Designing a nanobody against lactoylglutathione lyase

The target is lactoylglutathione lyase from Actinomycetes bacterium.

Target sequence: MKPVGVQHVSIGVHDLAASITFYNLLGMTVDPSRPTFSVDGAWMQAGAQQVHLILTEKATPGLENHFAVIVDDLEACLNELGEQGVDAFRLNHVQGAGRQAFINDPSGNVIELNQPD

Starting nanobody, numbered sequentially along the chain: QVQLQESGGGLVQAGGSLRLSCAASGHTSNLEPMGWFRQAPGKEREFVGAILVLLGKASYADSVKDRFTISRDNAKNTVYLEMNNLKPEDTAVYYCAAKVRGRNGFGSYRGFGYWGQGTQVTVSS

Modelled complex:
Amino acid sequence: MKPVGVQHVSIGVHDLAASITFYNLLGMTVDPSRPTFSVDGAWMQAGAQQVHLILTEKATPGLENHFAVIVDDLEACLNELGEQGVDAFRLNHVQGAGRQAFINDPSGNVIELNQPD
Amino acid sequence: QVQLQESGGGLVQAGGSLRLSCAASGHTSNLEPMGWFRQAPGKEREFVGAILVLLGKASYADSVKDRFTISRDNAKNTVYLEMNNLKPEDTAVYYCAAKVRGRNGFGSYRGFGYWGQGTQVTVSS
Repeated sequence: MKPVGVQHVSIGVHDLAASITFYNLLGMTVDPSRPTFSVDGAWMQAGAQQVHLILTEKATPGLENHFAVIVDDLEACLNELGEQGVDAFRLNHVQGAGRQAFINDPSGNVIELNQPD
Repeated sequence: QVQLQESGGGLVQAGGSLRLSCAASGHTSNLEPMGWFRQAPGKEREFVGAILVLLGKASYADSVKDRFTISRDNAKNTVYLEMNNLKPEDTAVYYCAAKVRGRNGFGSYRGFGYWGQGTQVTVSS
């Protein structure tokens, strides 16, 4: 078995409209090709991969359960997000790990913004 | 109810080292991040650094990075501030602070809801 990449990550959200607005701030757009499922959701496009939002009442997992998105310029991204009221936890640079920061979405999901070295 | 108690402050000569501790008690299961702030006489309280307690990853103010290290002992609900190459301008009351995870996101000084009473660090020249 030889996977060629990650196609998507799937996360639970508590407010679909607020979550779509938030992921739009991250530069992701709704993929309108999402079929009708028995559960409400949205597919957010991030380059060639997707983040799938599933509307749920279940509690958000702990901080160890996060995904990362690649960004070209972390400081510019954090300044833009800060102007929109999104707080971030910046890490000091560790060589080989990229420049990293953590944010929360409206449901408390943890997202890493990573500018590779 | 969460209580934070700092310890380990004192008098140290410039160039010396000191380790502060912050013990958390009460309903501590969702405290994230935990951090350190300081306030010198006549100045506003300033951010020193914080740690994502679950991940063990820390962030520091520019003025103290490369000299200060934050670590944690989750079994004891304790965070540490290791201060090396101390300078007279590091003289301040040092405060431990914490947020409740899942409220208000990460980051700013204004997001911390729990505070210790402070411990004095004095660096003599």

All structures and binding changes here are computed predictions, unconfirmed by measurement.

1. Q: Does F106M, in CDR3, make the nanobody a better predicted binder? A: Yes, predicted binding goes up. Binder Phe106 lies against a broad target patch that includes Leu63, Phe89 and Phe102. Met106 covers less, keeping target Phe102, Ile103 and Asn104, but forms a backbone-to-backbone hydrogen bond with target Asp87. The flexible side chain may let the loop settle closer. F106M joins the parent sequence, the best design so far.

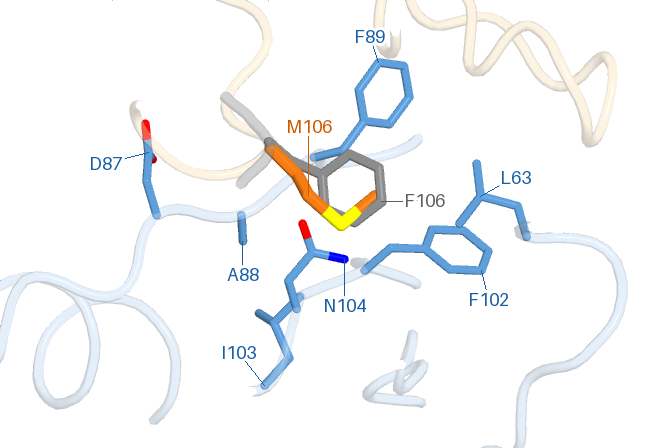
F106M, with the old side chain gray, the new one orange, and target residues including Asp87 and Phe102 blue. In every panel, a dashed line is a polar contact in that particular model; only those that persist from model to model count as bonds in the text.

2. Q: Is predicted binding preserved, improved or reduced following S59D in CDR2? A: Reduced. Binder Ser59 rests on target Phe89 and hydrogen-bonds to the backbone of target Arg90. The variant cannot be placed reliably, so its contacts offer no explanation.

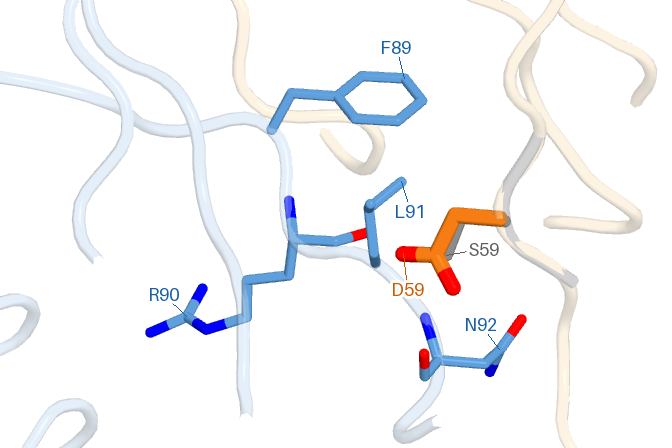
S59D overlaid on the parent's pose, near target Phe89 and Arg90.

3. Q: What does G105N, in CDR3, do to complex formation? A: It is predicted to leave it about the same. The binder trades a faint touch on target Asp87 for one on target Asn104. Its Met106 also reaches target Ala88 and Phe89, without evident benefit, and the swap is not kept.

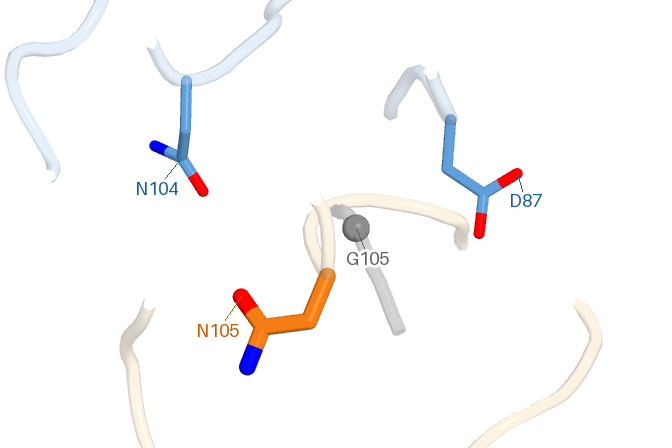
G105N beside target Asp87 and Asn104.

4. Q: Does the CDR3 variant G107R retain, exceed or fall short of the parent sequence's predicted binding? A: It falls short. Binder Gly107 only grazes target Asp87, Ala88 and Phe89. With arginine added to this parent, no dependable pose emerges, leaving the cause open.

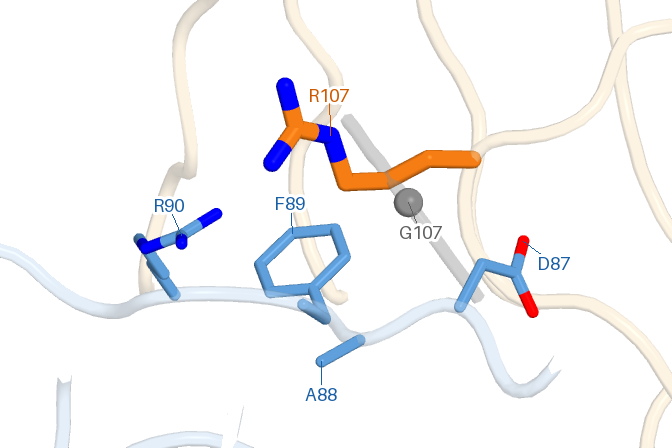
G107R beside target Asp87 through Arg90.

5. Q: True or false: G107L would boost predicted affinity? A: False; it goes down. Leucine offers a greasy side chain where the binder's glycine skims target Ala88 and Phe89, but the model is too uncertain to show where it goes.

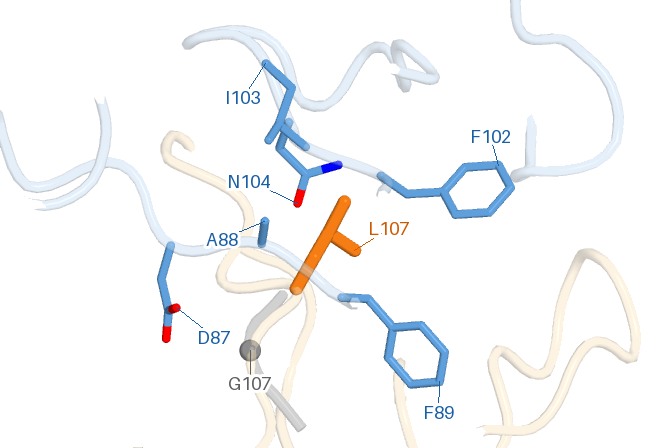
G107L overlaid on the parent's pose, near target Ala88, Phe89 and Phe102.

6. Q: If the binder carried G105D, would its modelled binding get stronger? A: No, it would weaken. Binder Gly105 brushes target Asp87, so repulsion between two acids is plausible, though there is no trustworthy pose to confirm it.

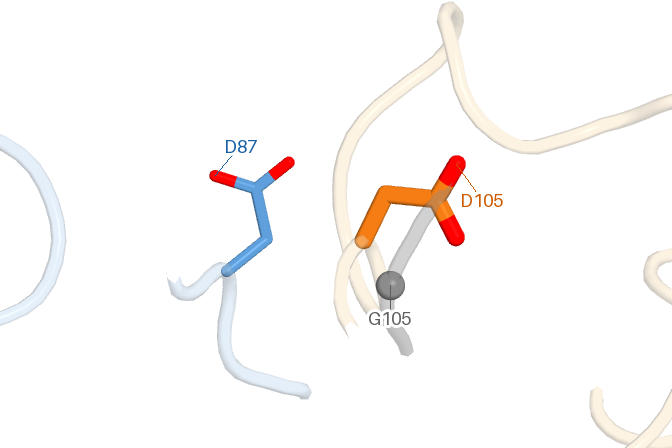
G105D beside target Asp87.

7. Q: Does R101E, in CDR3, improve predicted binding? A: No, it gets worse. Binder Arg101 hydrogen-bonds to the backbone of target Pro61, whereas glutamate, unable to donate that bond, merely skims target Gly62, Leu63 and Val110. Binder Tyr60 and Ser108 also lose contacts, and a new salt bridge from binder Arg110 to target Asp87 apparently cannot compensate.

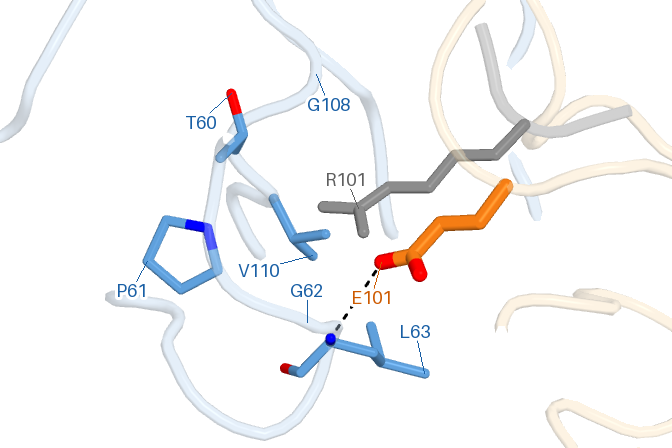
R101E beside target Pro61, Gly62 and Leu63.

8. Q: Is computed binding preserved, improved or reduced following G107V? A: Greatly reduced. A branched valine may restrict the binder's loop where glycine approaches target Asp87 through Phe89, but without a reliable pose this is conjecture.

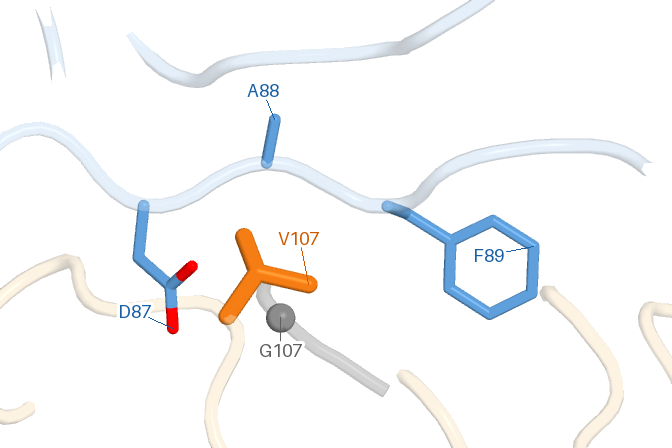
G107V overlaid on the parent's pose, near target Asp87, Ala88 and Phe89.

9. Q: How does I51E, in CDR2, affect complex formation? A: It is predicted to be strongly disfavoured. Binder Ile51 hardly meets target Phe89, and the variant's placement is uncertain, so contacts do not explain the drop. This position usually faces a nanobody's core, where a charge could be disruptive.

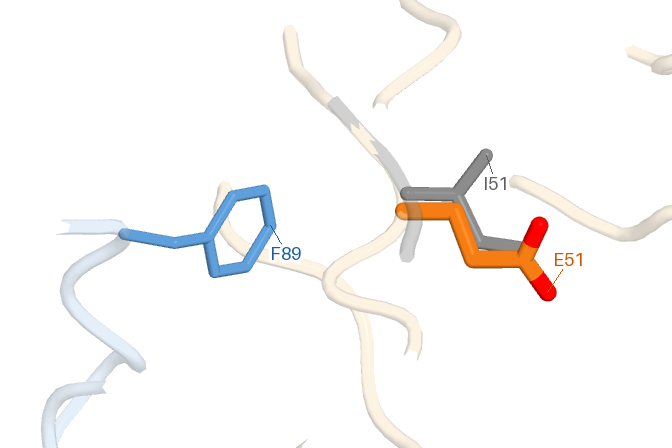
I51E overlaid on the parent's pose, near target Phe89.

10. Q: Does a design combining S59D and G107R retain, exceed or fall short of the parent sequence's predicted binding? A: It exceeds it, although each swap alone does worse. The binder shifts position. Its Asp59 keeps serine's contacts and also leans on target Arg90. Its Arg107 rests on target Ala88 and bonds through its backbone to target Asp87, despite the like charge of Arg90 nearby. Binder Lys99 and Gly105 gain hydrogen bonds to target Asn104, while binder Tyr60 loses its bond to target Asn92. Perhaps the acid offsets the crowded positive charges. Both swaps are carried forward.

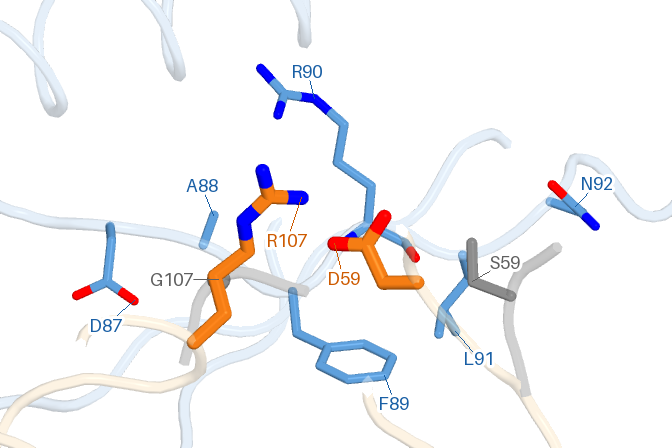
S59D and G107R beside target Asp87 through Asn92.

11. Q: True or false: K57S, in CDR2, would boost predicted affinity? A: True, and by a lot. Like the lysine, binder Ser57 sits against target Leu91, but it adds a hydrogen bond to the backbone of target Asn92. A short hydroxyl seems to suit this spot better than a long, charged chain. K57S is kept.

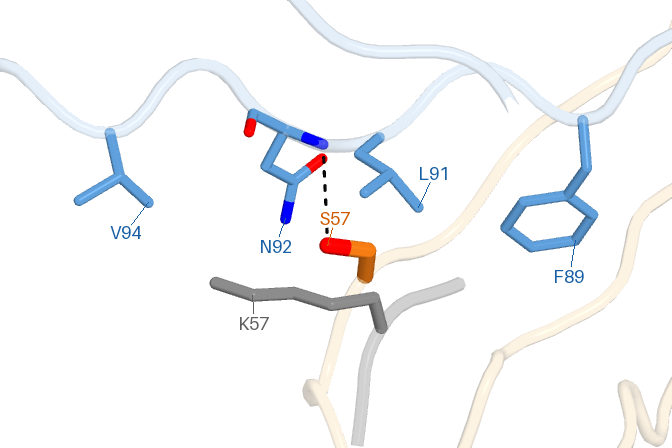
K57S beside target Leu91 and Asn92.

12. Q: If the binder carried P33V in CDR1, would its modelled binding get stronger? A: Yes, it would. Valine makes less contact with target Phe89 than proline does, so the gain is probably indirect, perhaps through a freer backbone. Binder Glu32 now hydrogen-bonds to the backbone of target Leu63, and binder Arg107 reaches Phe89, though some contacts go, including binder Lys99's bond. P33V joins the parent sequence.

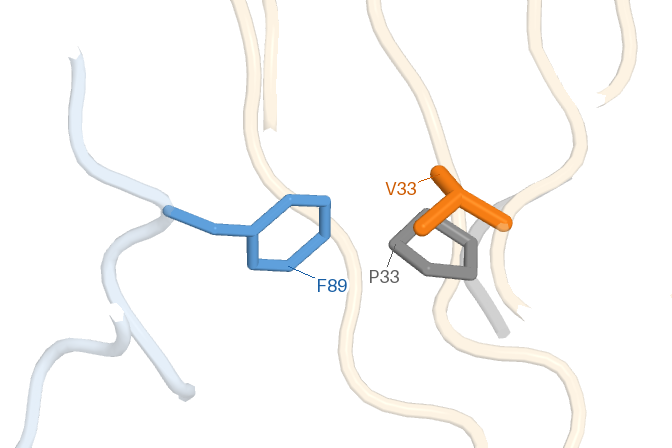
P33V beside target Phe89.

13. Q: Does restoring glycine with R107G improve predicted binding? A: No, it gets far worse. This position gives up its hold on target Asp87, Ala88 and Phe89 for a backbone bond to target Asp105. The binder moves, and its Asn104 and Gly105 lose their contacts with target Asn104. In this background, arginine appears to hold the loop in place.

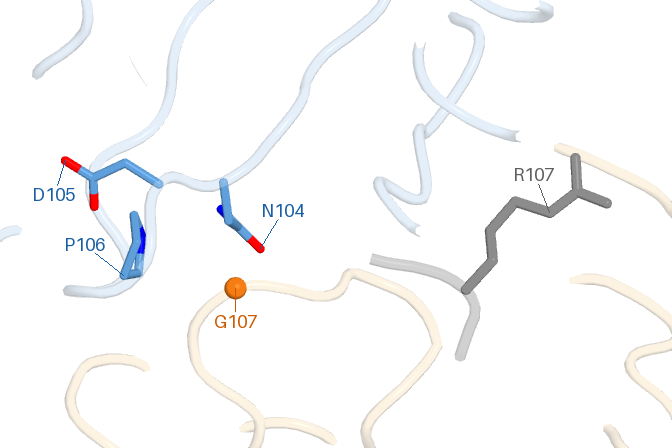
R107G with the parent overlaid on the variant's pose, near target Asn104, Asp105 and Pro106.

14. Q: Is predicted binding preserved, improved or reduced following R101P? A: Roughly preserved. In this parent, binder Arg101 touches target Gly62 and forms a salt bridge with target Glu64. Proline loses the bridge but nestles against target Pro61 and Gly62, and binder Lys99 regains its bond to target Asn104. These changes may cancel out. Arginine stays.

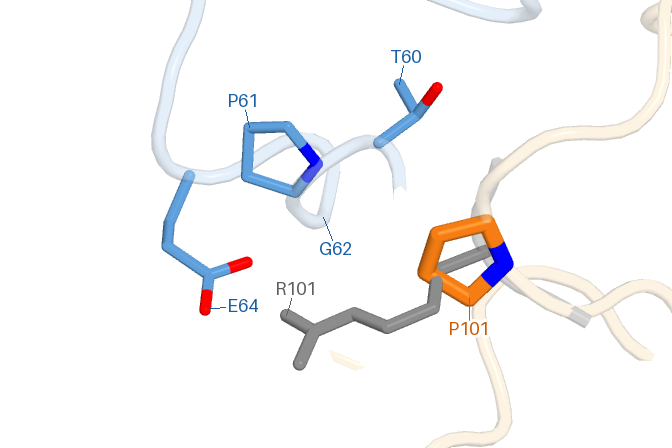
R101P beside target Pro61, Gly62 and Glu64.

15. Q: What does L55W, in CDR2, do to complex formation? A: It is predicted to disfavour it. Binder Leu55 lies against target Leu63 and Phe102, and tryptophan keeps both while adding target His66. The contacts alone do not explain the loss, though the large ring may fit less comfortably.

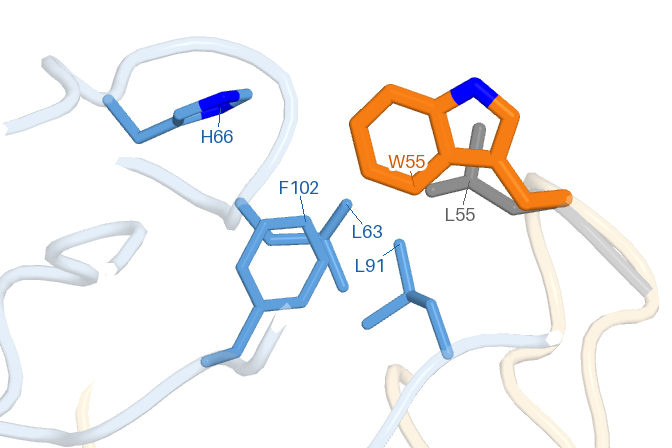
L55W beside target Leu63, His66 and Phe102.

16. Q: Does a design with G102A and G105T, both in CDR3, retain, exceed or fall short of the parent sequence's predicted binding? A: It falls far short. Binder Gly102 lightly touches the target loops around Pro61 and Ser107, and binder Gly105 bonds through its backbone to target Asn104. The loop may need glycine's flexibility, but no convincing pose emerges and neither swap can be singled out.

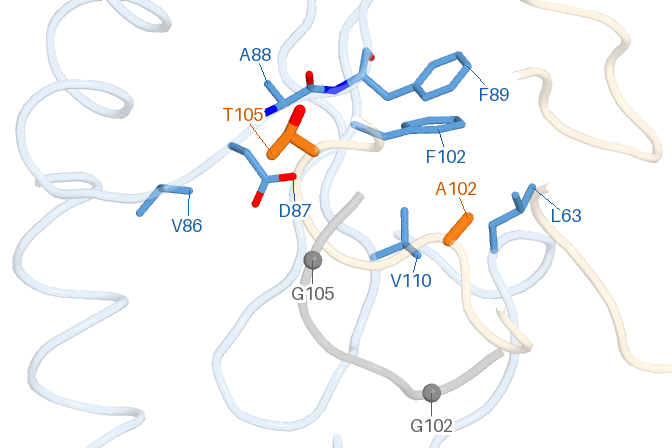
G102A and G105T overlaid on the parent's pose, near target Leu63, Asp87 and Phe89.

17. Q: True or false: L52F with S57T, both in CDR2, would boost predicted affinity? A: False; it drops sharply. Binder Leu52 sits among target Phe89, Leu91 and Phe102, whereas phenylalanine ends up at target Leu78. Binder Thr57 lacks serine's bond to target Asn92 and only grazes target Glu75 and Arg99. Added bulk may displace the binder, but either swap, or both, could be responsible.

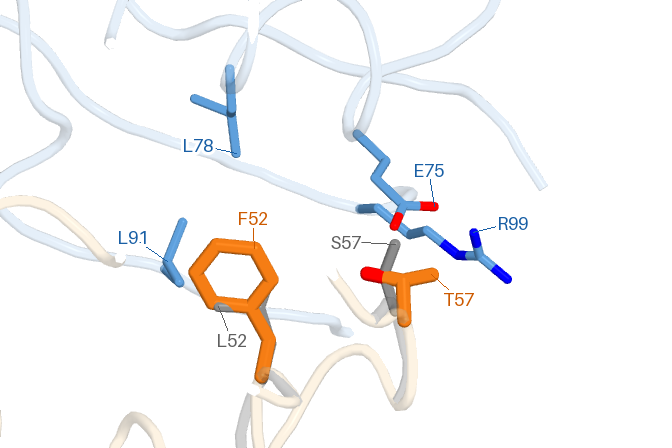
L52F and S57T with the parent overlaid on the variant's pose, near target Glu75, Leu78, Leu91 and Arg99.

The best design carries P33V, K57S, S59D, F106M and G107R. It is predicted to bind far better than the start, with a confidently modelled interface.

Final sequence: QVQLQESGGGLVQAGGSLRLSCAASGHTSNLEVMGWFRQAPGKEREFVGAILVLLGSADYADSVKDRFTISRDNAKNTVYLEMNNLKPEDTAVYYCAAKVRGRNGMRSYRGFGYWGQGTQVTVSS

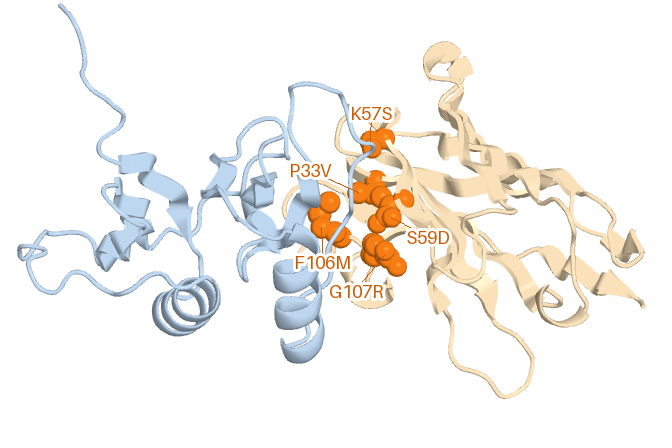
The final complex, with the target pale blue, the binder pale orange, and side chains changed from the start as orange spheres.

The predictions favour covering the target's hydrophobic patch of Leu63, Phe89, Leu91 and Phe102 with medium-sized nonpolar side chains: binder Leu52, Leu54, Leu55 and Met106. Around this patch they favour hydrogen bonds to the target's backbone, from binder Glu32 to Leu63, binder Ser57 to Asn92 and binder Asp59 to Arg90, with valine preferred to proline at binder position 33. CDR3 uses its own backbone to hold target Asp87 and Asn104. Binder Asp59 and Arg107 are best introduced together, and binder position 101 accepts arginine or proline.

On the binder, the predictions argue against acids at 51, 101 and 105, tryptophan at 55, and returning 107 to glycine once the pair is in place. Leucine and valine at 107, tried only without Asp59, also fare poorly, as does enlarging 52 and 57 together or replacing both Gly102 and Gly105.